Target sequence: MKVVMPQLGMTMQEGTLEKWLVKDGDTVEKGQPMMEITTEKLTNEIECPESGVIKLLAAEGDIIPCGGDVAEIG

Starting nanobody (VHH): QWQLVESGGGLVQAGGSLRLSCTASGRLGRYSADGWYRQTAGNEREWVAFILSSGTTFYADSVKGRFTISRDNAKNTVYLQMNSLKPEDTAVYYCARLVYNRRERRLYSYWGQGTPVTVSS

Predicted starting complex, target first:
């Protein structure tokens, strides 16, 4: 399952991946915090949508457009 | 500060192709991404394609499979190859260079002037 940069507001176009809260290859659980993202005004903590083994596709500091892939849980 | 200049826009029939160019000049430094956005009258700009400084690319669903973003670092130029154009692709296309300052937690955006694209049916 691909995990994407969420659109947290109607006008949001992109967000920045501020910090990973998990490591590449971790076994994660649904609801576990996985990353912090920064939008224009706020930093938000994003949770895993599924359980499984996570593969990180983006790096801290990357600007990711809304809907762009950041991780895969499989 | 970057100065960005777009070119390559124009009038084209549906099904045709255009290649947009965006050349960055001025004092070069670190940046996070280059992107193409587009805007129709009365609407906000929307992202179309991104290329990160790492080379990773992203495309909006409406253009996947038809548009390709690329970068020539030697020329400081970002391209948008637009194939299979549709009337709904009609817009002013803007290139942008994005710099994320992690200390400030702030995104800086540097924009070109825009290049109009009209796709006739």
């Amino acid at each position: 399952m691909k995990v994407v940069m969420p659109q947290l507001g109607m006008t949001m176009q992109e967000g920045t991946l501020e910090k990973w809260l998990v490591k590449d290859g971790d076994t994660v659980e649904k609801g576990q915090p996985m990353m912090e993202i920064t939008t224009e005004k706020l930093t938000n903590e994003i949770e895993c949508p599924e359980s499984g083994v996570i593969k990180l596709l983006a790096a801290e500091g990357d600007i990711i457009p809304c809907g762009g892939d950041v991780a895969e849980i499989g | 500060q970057w100065q960005l200049v777009e070119s390559g826009g124009g009038l084209v029939q549906a099904g045709g192709s255009l290649r947009l160019s965006c050349t960055a000049s001025g004092r070069l430094g670190r940046y996070s991404a280059d992107g193409w956005y587009r805007q129709t009258a009365g609407n906000e700009r929307e992202w179309v394609a991104f290329i990160l400084s790492s080379g990773t690319t992203f495309y909006a669903d409406s253009v996947k499979g038809r548009f390709t973003i690329s970068r020539d670092n030697a020329k400081n130029t970002v391209y948008l190859q637009m194939n299979s154009l549709k009337p709904e692709d009609t817009a002013v296309y803007y290139c942008a260079r994005l710099v994320y300052n992690r200390r400030e937690r702030r995104l800086y955006s540097y924009w070109g002037q825009g290049t109009p694209v009209t796709v006739s049916s």

The target comes from the dihydrolipoyllysine-residue succinyltransferase component of a bacterial 2-oxoglutarate dehydrogenase complex. The site spans strands and loops, where the target's nonpolar I63, I64 and P65 share a surface with acidic residues including E14, E18, E36 and E60. Numbering is sequential along each chain and follows no antibody scheme.

Nothing here is measured in a lab: both the structures and the effects of each change are computed. Each variant is made from, and compared with, the best design so far, called the parent sequence.

## Variant 1: R105H

The binder's R105, in CDR3, forms a salt bridge with target E18 and a hydrogen bond with T43. Does R105H tighten or loosen predicted binding?

Prediction: It loosens, by the look of it. Histidine makes only a hydrogen bond to E18, probably lacking the charge and reach to do both of arginine's jobs. R105 stays.

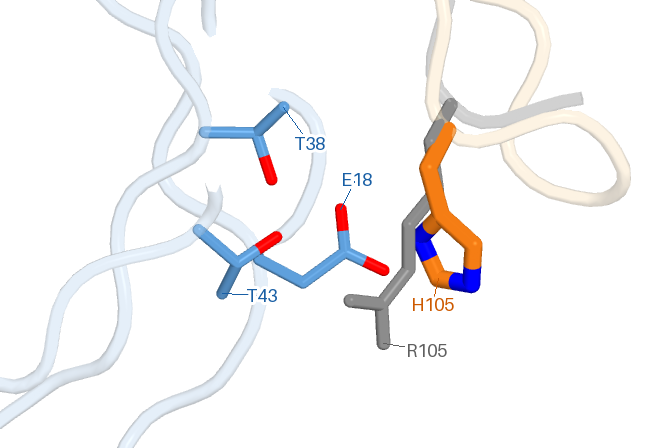
R105H beside target E18, T38 and T43, with the old side chain gray, the new one orange and target residues blue. In every panel, a dashed line is a polar contact in that particular model; the discussion ignores those that don't recur across predictions.

## Variant 2: R102Y

In CDR3, R102 forms a salt bridge with target E18 and hydrogen-bonds to its backbone. Is R102Y expected to gain or lose affinity?

Prediction: It likely loses affinity, so R102 stays. Tyrosine rests against target G61 instead, and hydrogen bonds from other CDR3 residues to target T38 and T43 disappear. The arginine may help position the whole loop.

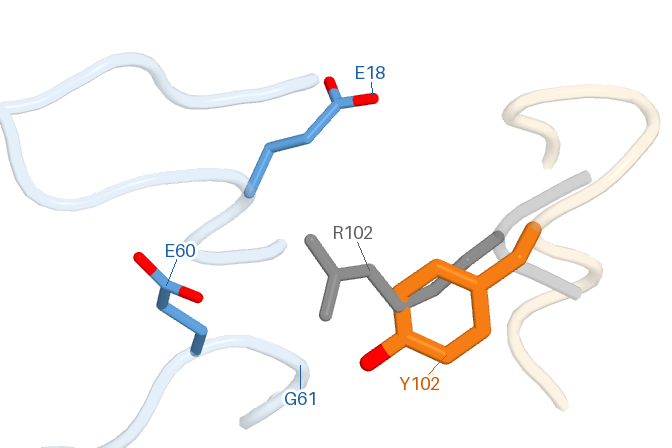
R102Y near target E18, E60 and G61.

## Variant 3: L98N

CDR3's L98 lies against target I63. Would ordering L98N give us a better binder?

Prediction: No, a worse one, and leucine stays. Asparagine still meets I63, but a small polar amide is probably a poor partner for it. The framework gains hydrogen bonds, while binder R102 loses its bond to the target backbone.

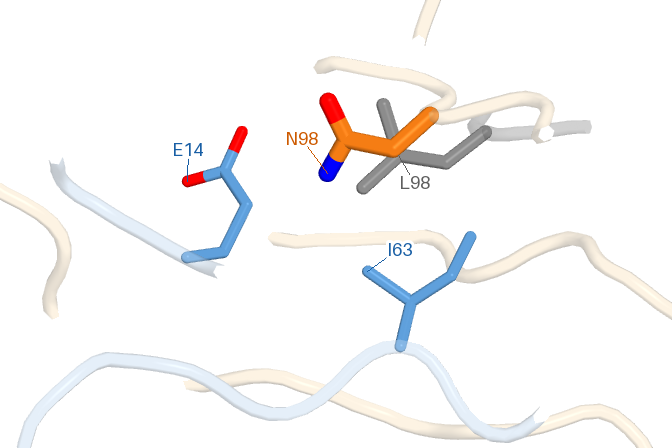
L98N with target E14 and I63.

## Variant 4: R102L and R103S

CDR3's R102 pairs with target E18, while its neighbor R103 has no lasting contact. Can R102L with R103S be regarded as beneficial?

Prediction: No, the pair is detrimental and is dropped. Neither new residue holds onto the target. Losing the E18 salt bridge is a plausible cause, though the two changes cannot be separated.

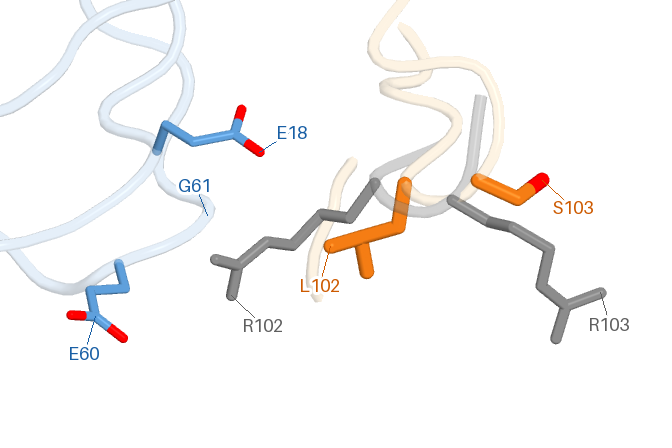
R102L and R103S with target E18, E60 and G61.

## Variant 5: T56R

T56, in CDR2, has no consistent partner on the target. With T56R, is modelled binding tightened or loosened?

Prediction: Tightened, it seems, and this becomes the parent sequence. Arginine lies against target L57 and hydrogen-bonds to the backbones of L57 and D69. Its length probably brings it to carbonyl oxygens that threonine cannot reach.

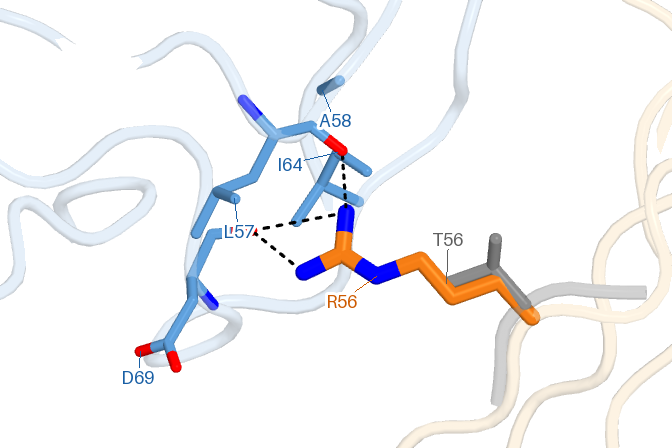
T56R with target L57, A58, I64 and D69.

## Variant 6: R56N

The binder's R56 now bonds to the target backbone at L57 and D69. Should we expect R56N to gain or lose affinity?

Prediction: A loss is likely, so R56 stays. Asparagine only grazes L57, and both hydrogen bonds go. It can donate such bonds too, but appears too short to do so here.

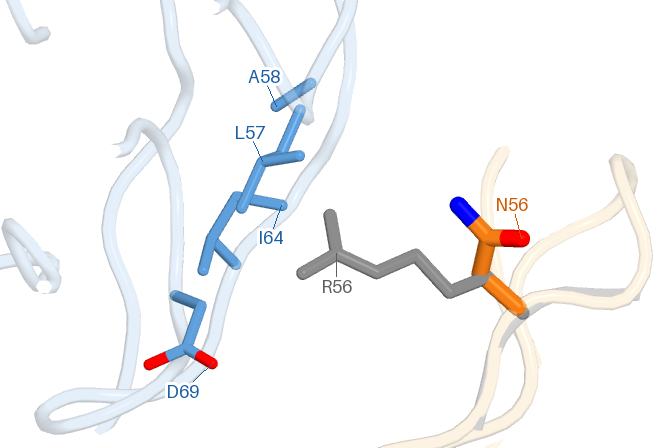
R56N with target L57, A58, I64 and D69.

## Variant 7: L98W and R105H

In CDR3, L98 touches target I63, and R105 engages target E18 and T43. Would L98W plus R105H make a better binder?

Prediction: No, a far worse one, and neither change is kept. There is no reliable bound structure to inspect. R105H is already unfavorable alone, and tryptophan's bulk may add crowding.

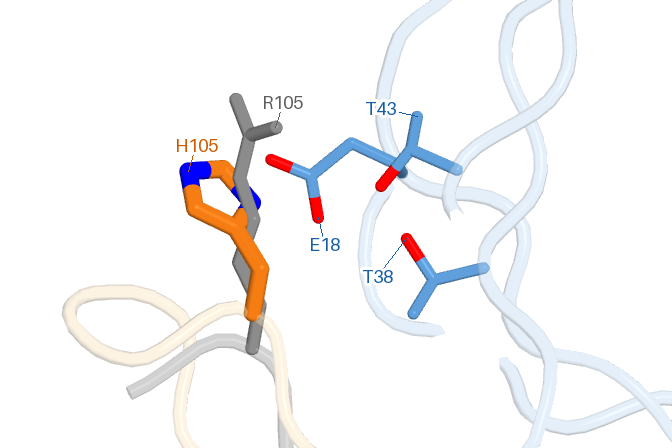
R105H with target E18, T38 and T43.

## Variant 8: F50R

CDR2's F50 sits against target E14 and P65. Is F50R beneficial for engaging the target?

Prediction: No, it is highly detrimental, and F50 stays. The binder's placement becomes uncertain, so new contacts cannot be assigned. Despite the nearby glutamate, this spot seems to need a nonpolar ring more than a positive charge.

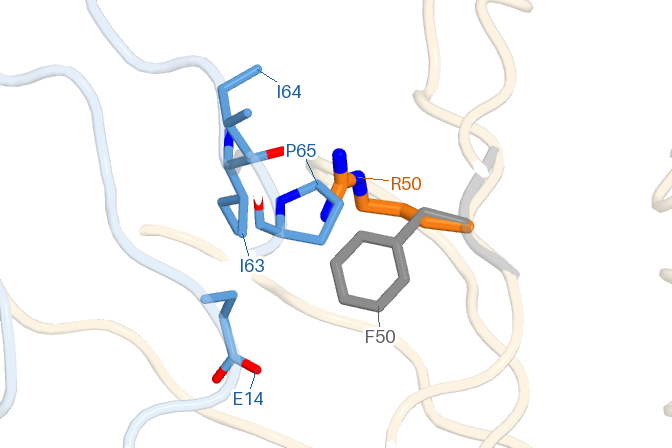
F50R, laid onto the earlier design's pose, with target E14, I63, I64 and P65.

## Variant 9: L52H and R105E

CDR2's L52 touches target D62, and CDR3's R105 pairs with target E18. Do L52H and R105E together tighten or loosen predicted binding?

Prediction: They loosen it greatly, and both are discarded. No dependable arrangement of the complex emerges. Repulsion between the new glutamate and E18 is a reasonable suspect, but L52H may contribute too.

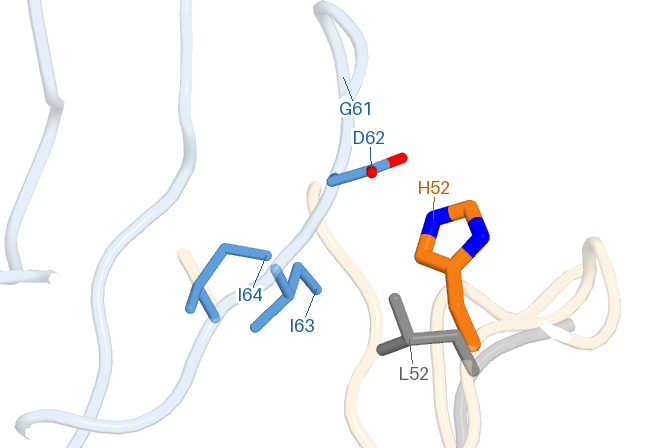
L52H with target G61, D62, I63 and I64.

## Variant 10: L98Q

The binder's L98 makes a nonpolar contact with target I63. Is L98Q expected to gain or lose affinity?

Prediction: It probably loses affinity, so leucine remains. Glutamine keeps the I63 contact, while binder R105 no longer packs against target E18. Together with L98N, this suggests that an amide of either length fits poorly.

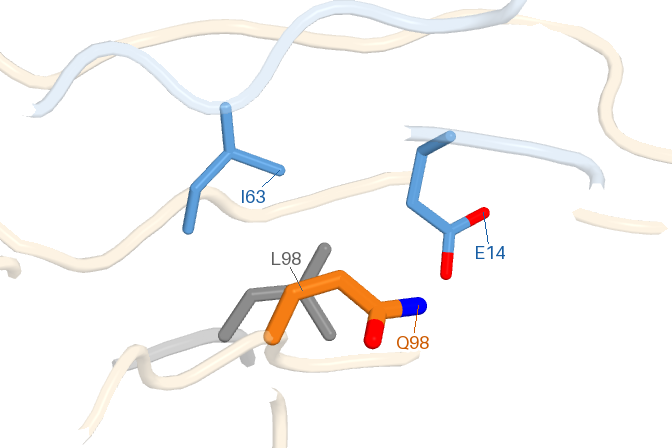
L98Q with target E14 and I63.

## Variant 11: F50H and R105K

The binder's F50 covers target E14 and P65, and its R105 forms a salt bridge with target E18. Would ordering F50H with R105K improve our binder?

Prediction: No, it is far worse, and the parent sequence stands. Histidine merely brushes target E14, I63 and P65, while lysine touches E18 without a salt bridge. Either loss could matter.

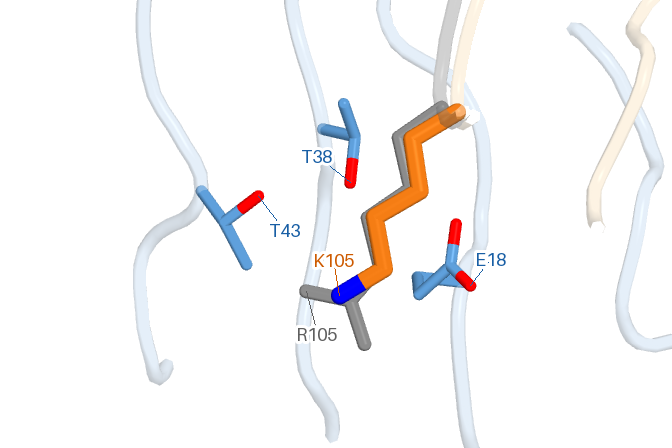
R105K with target E18, T38 and T43.

## Variant 12: L52T and R56K

In CDR2, L52 touches target D62, and R56 bonds to the backbones of target L57 and D69. Can L52T with R56K be called beneficial?

Prediction: No, it is strongly detrimental, and neither change is kept. Threonine still touches D62, and lysine keeps the L57 bond but misses D69. That loss and threonine's smaller surface may both count, though the contacts hardly explain so large a drop.

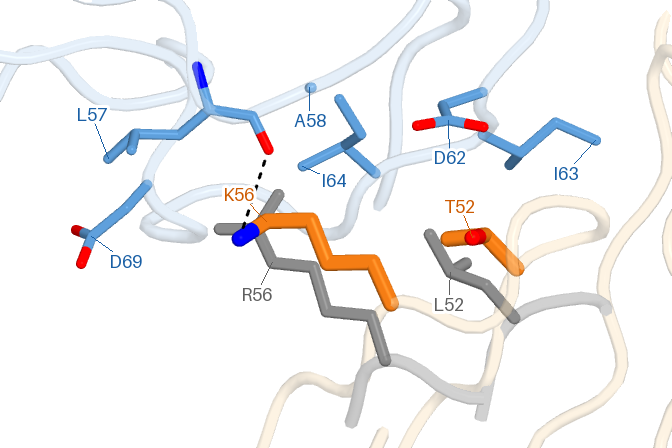
R56K and L52T with target L57, D62, I64 and D69.

## Variant 13: F58N and Y100M

CDR2's F58 rests on target I64, P65 and G68. CDR3's Y100 touches target T16 and I63 and hydrogen-bonds to E18 and T38. With F58N and Y100M, is computed binding tighter or looser?

Prediction: Much looser, so the pair is dropped. The binder cannot be placed with confidence. Removing two aromatic rings probably costs considerable packing, but each one's share is unknown.

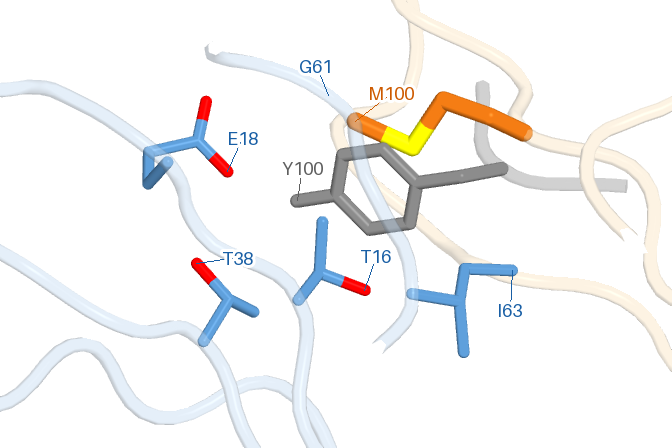
Y100M, laid onto the earlier design's pose, with target T16, E18, T38, G61 and I63.

## Variant 14: Y100H and L107K

In CDR3, Y100 contacts target T16, E18, T38 and I63, while L107 lies against target E14 and I63. Should Y100H with L107K gain or lose predicted affinity?

Prediction: It likely gains, and both changes enter the parent sequence. Lysine keeps leucine's contacts and adds a salt bridge to E14. Histidine keeps the E18 hydrogen bond, gives up T38 and touches target G61.

Elsewhere, binder S32 bonds to the G61 backbone and binder R105 gains a salt bridge to target E36, while binder R102 loses its backbone bond to E18. Better charge pairing may explain the gain, but neither change is tested alone.

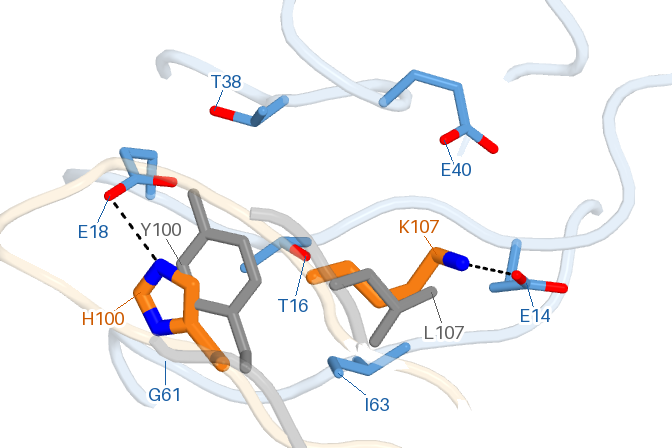
Y100H and L107K with target E14, T16, E18, T38, G61 and I63.

## Variant 15: L98H

CDR3's L98 now touches both E14 and I63 on the target. Would L98H give us a better binder?

Prediction: Yes, a better one, and it becomes the parent sequence. Histidine touches only I63, and binder H100 loses its own contact there, so the contacts do not explain the gain. A compact ring may fit better than the amides, although those were tried in different parent sequences.

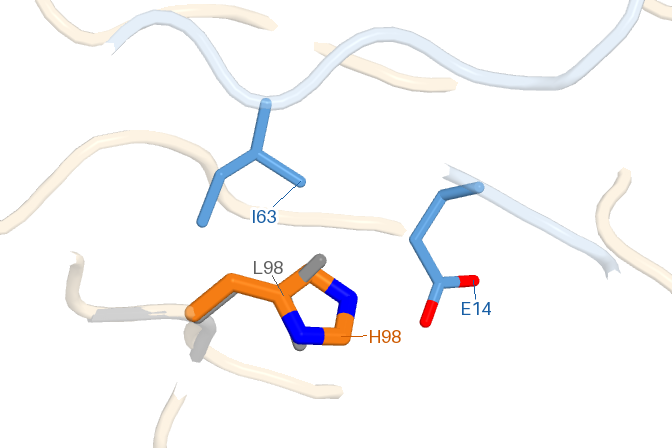
L98H with target E14 and I63.

## Variant 16: F50W

CDR2's F50 still lies against target E14 and P65. Can F50W be regarded as beneficial?

Prediction: No, it is highly detrimental, and F50 stays. Tryptophan keeps both contacts, adds packing against target I63 and hydrogen-bonds to its backbone. However, framework Y37 loses target Q13 and E14, and framework E44 loses target T11. The larger ring may gain its contacts by displacing the framework.

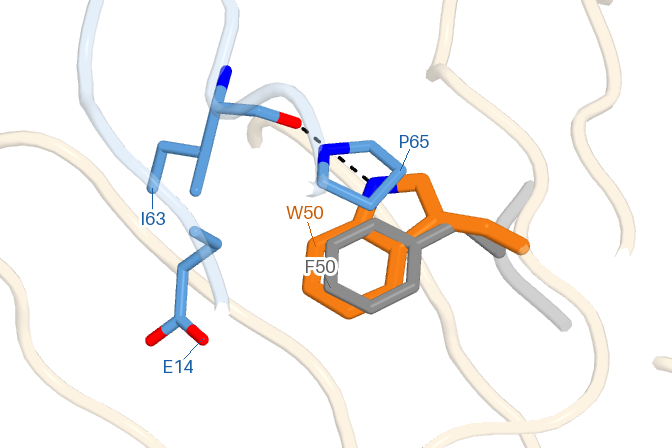
F50W with target E14, I63 and P65.

## What this target wants

The best design carries T56R, L98H, Y100H and L107K, and is predicted to be far better than the start.

Final sequence: QWQLVESGGGLVQAGGSLRLSCTASGRLGRYSADGWYRQTAGNEREWVAFILSSGRTFYADSVKGRFTISRDNAKNTVYLQMNSLKPEDTAVYYCARHVHNRRERRKYSYWGQGTPVTVSS

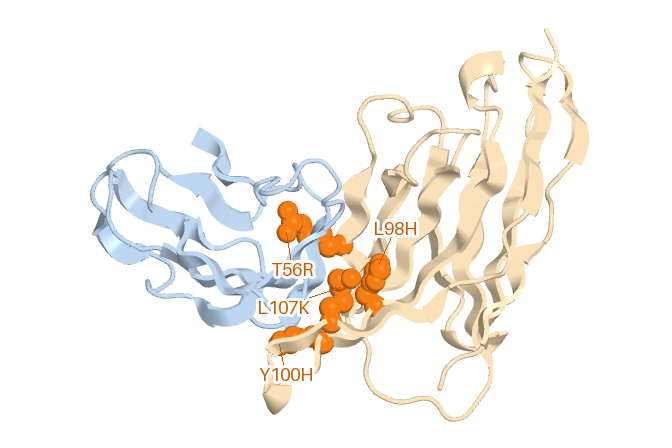
The final complex, with the target pale blue, the binder pale orange and side chains that differ from the start as orange spheres.

The predictions favor a binder that covers the target's I63 to P65 stretch with rings and nonpolar side chains: W47, F50, L52, F58 and H98. Position 50 looks especially selective for phenylalanine, and position 98 prefers histidine or leucine to an amide. Support for L52 and F58 comes only from contacts and paired changes, and the framework's Y37, E44 and W47 are untested.

Around that patch, the predictions favor long, positive side chains. In the final design, the binder's R56 reaches the target backbone at L57 and D69, its R102 pairs with target E60, and its R105 with target E18 and E36. The binder's H100 and K107, favored as a pair, engage target E18 and E14 respectively.

The predictions argue against shortening those arginines, placing negative charge near target E18, or adding charge or bulk at binder position 50. They also favor checking the whole interface after each change, since a side chain can gain contacts while its neighbors lose theirs.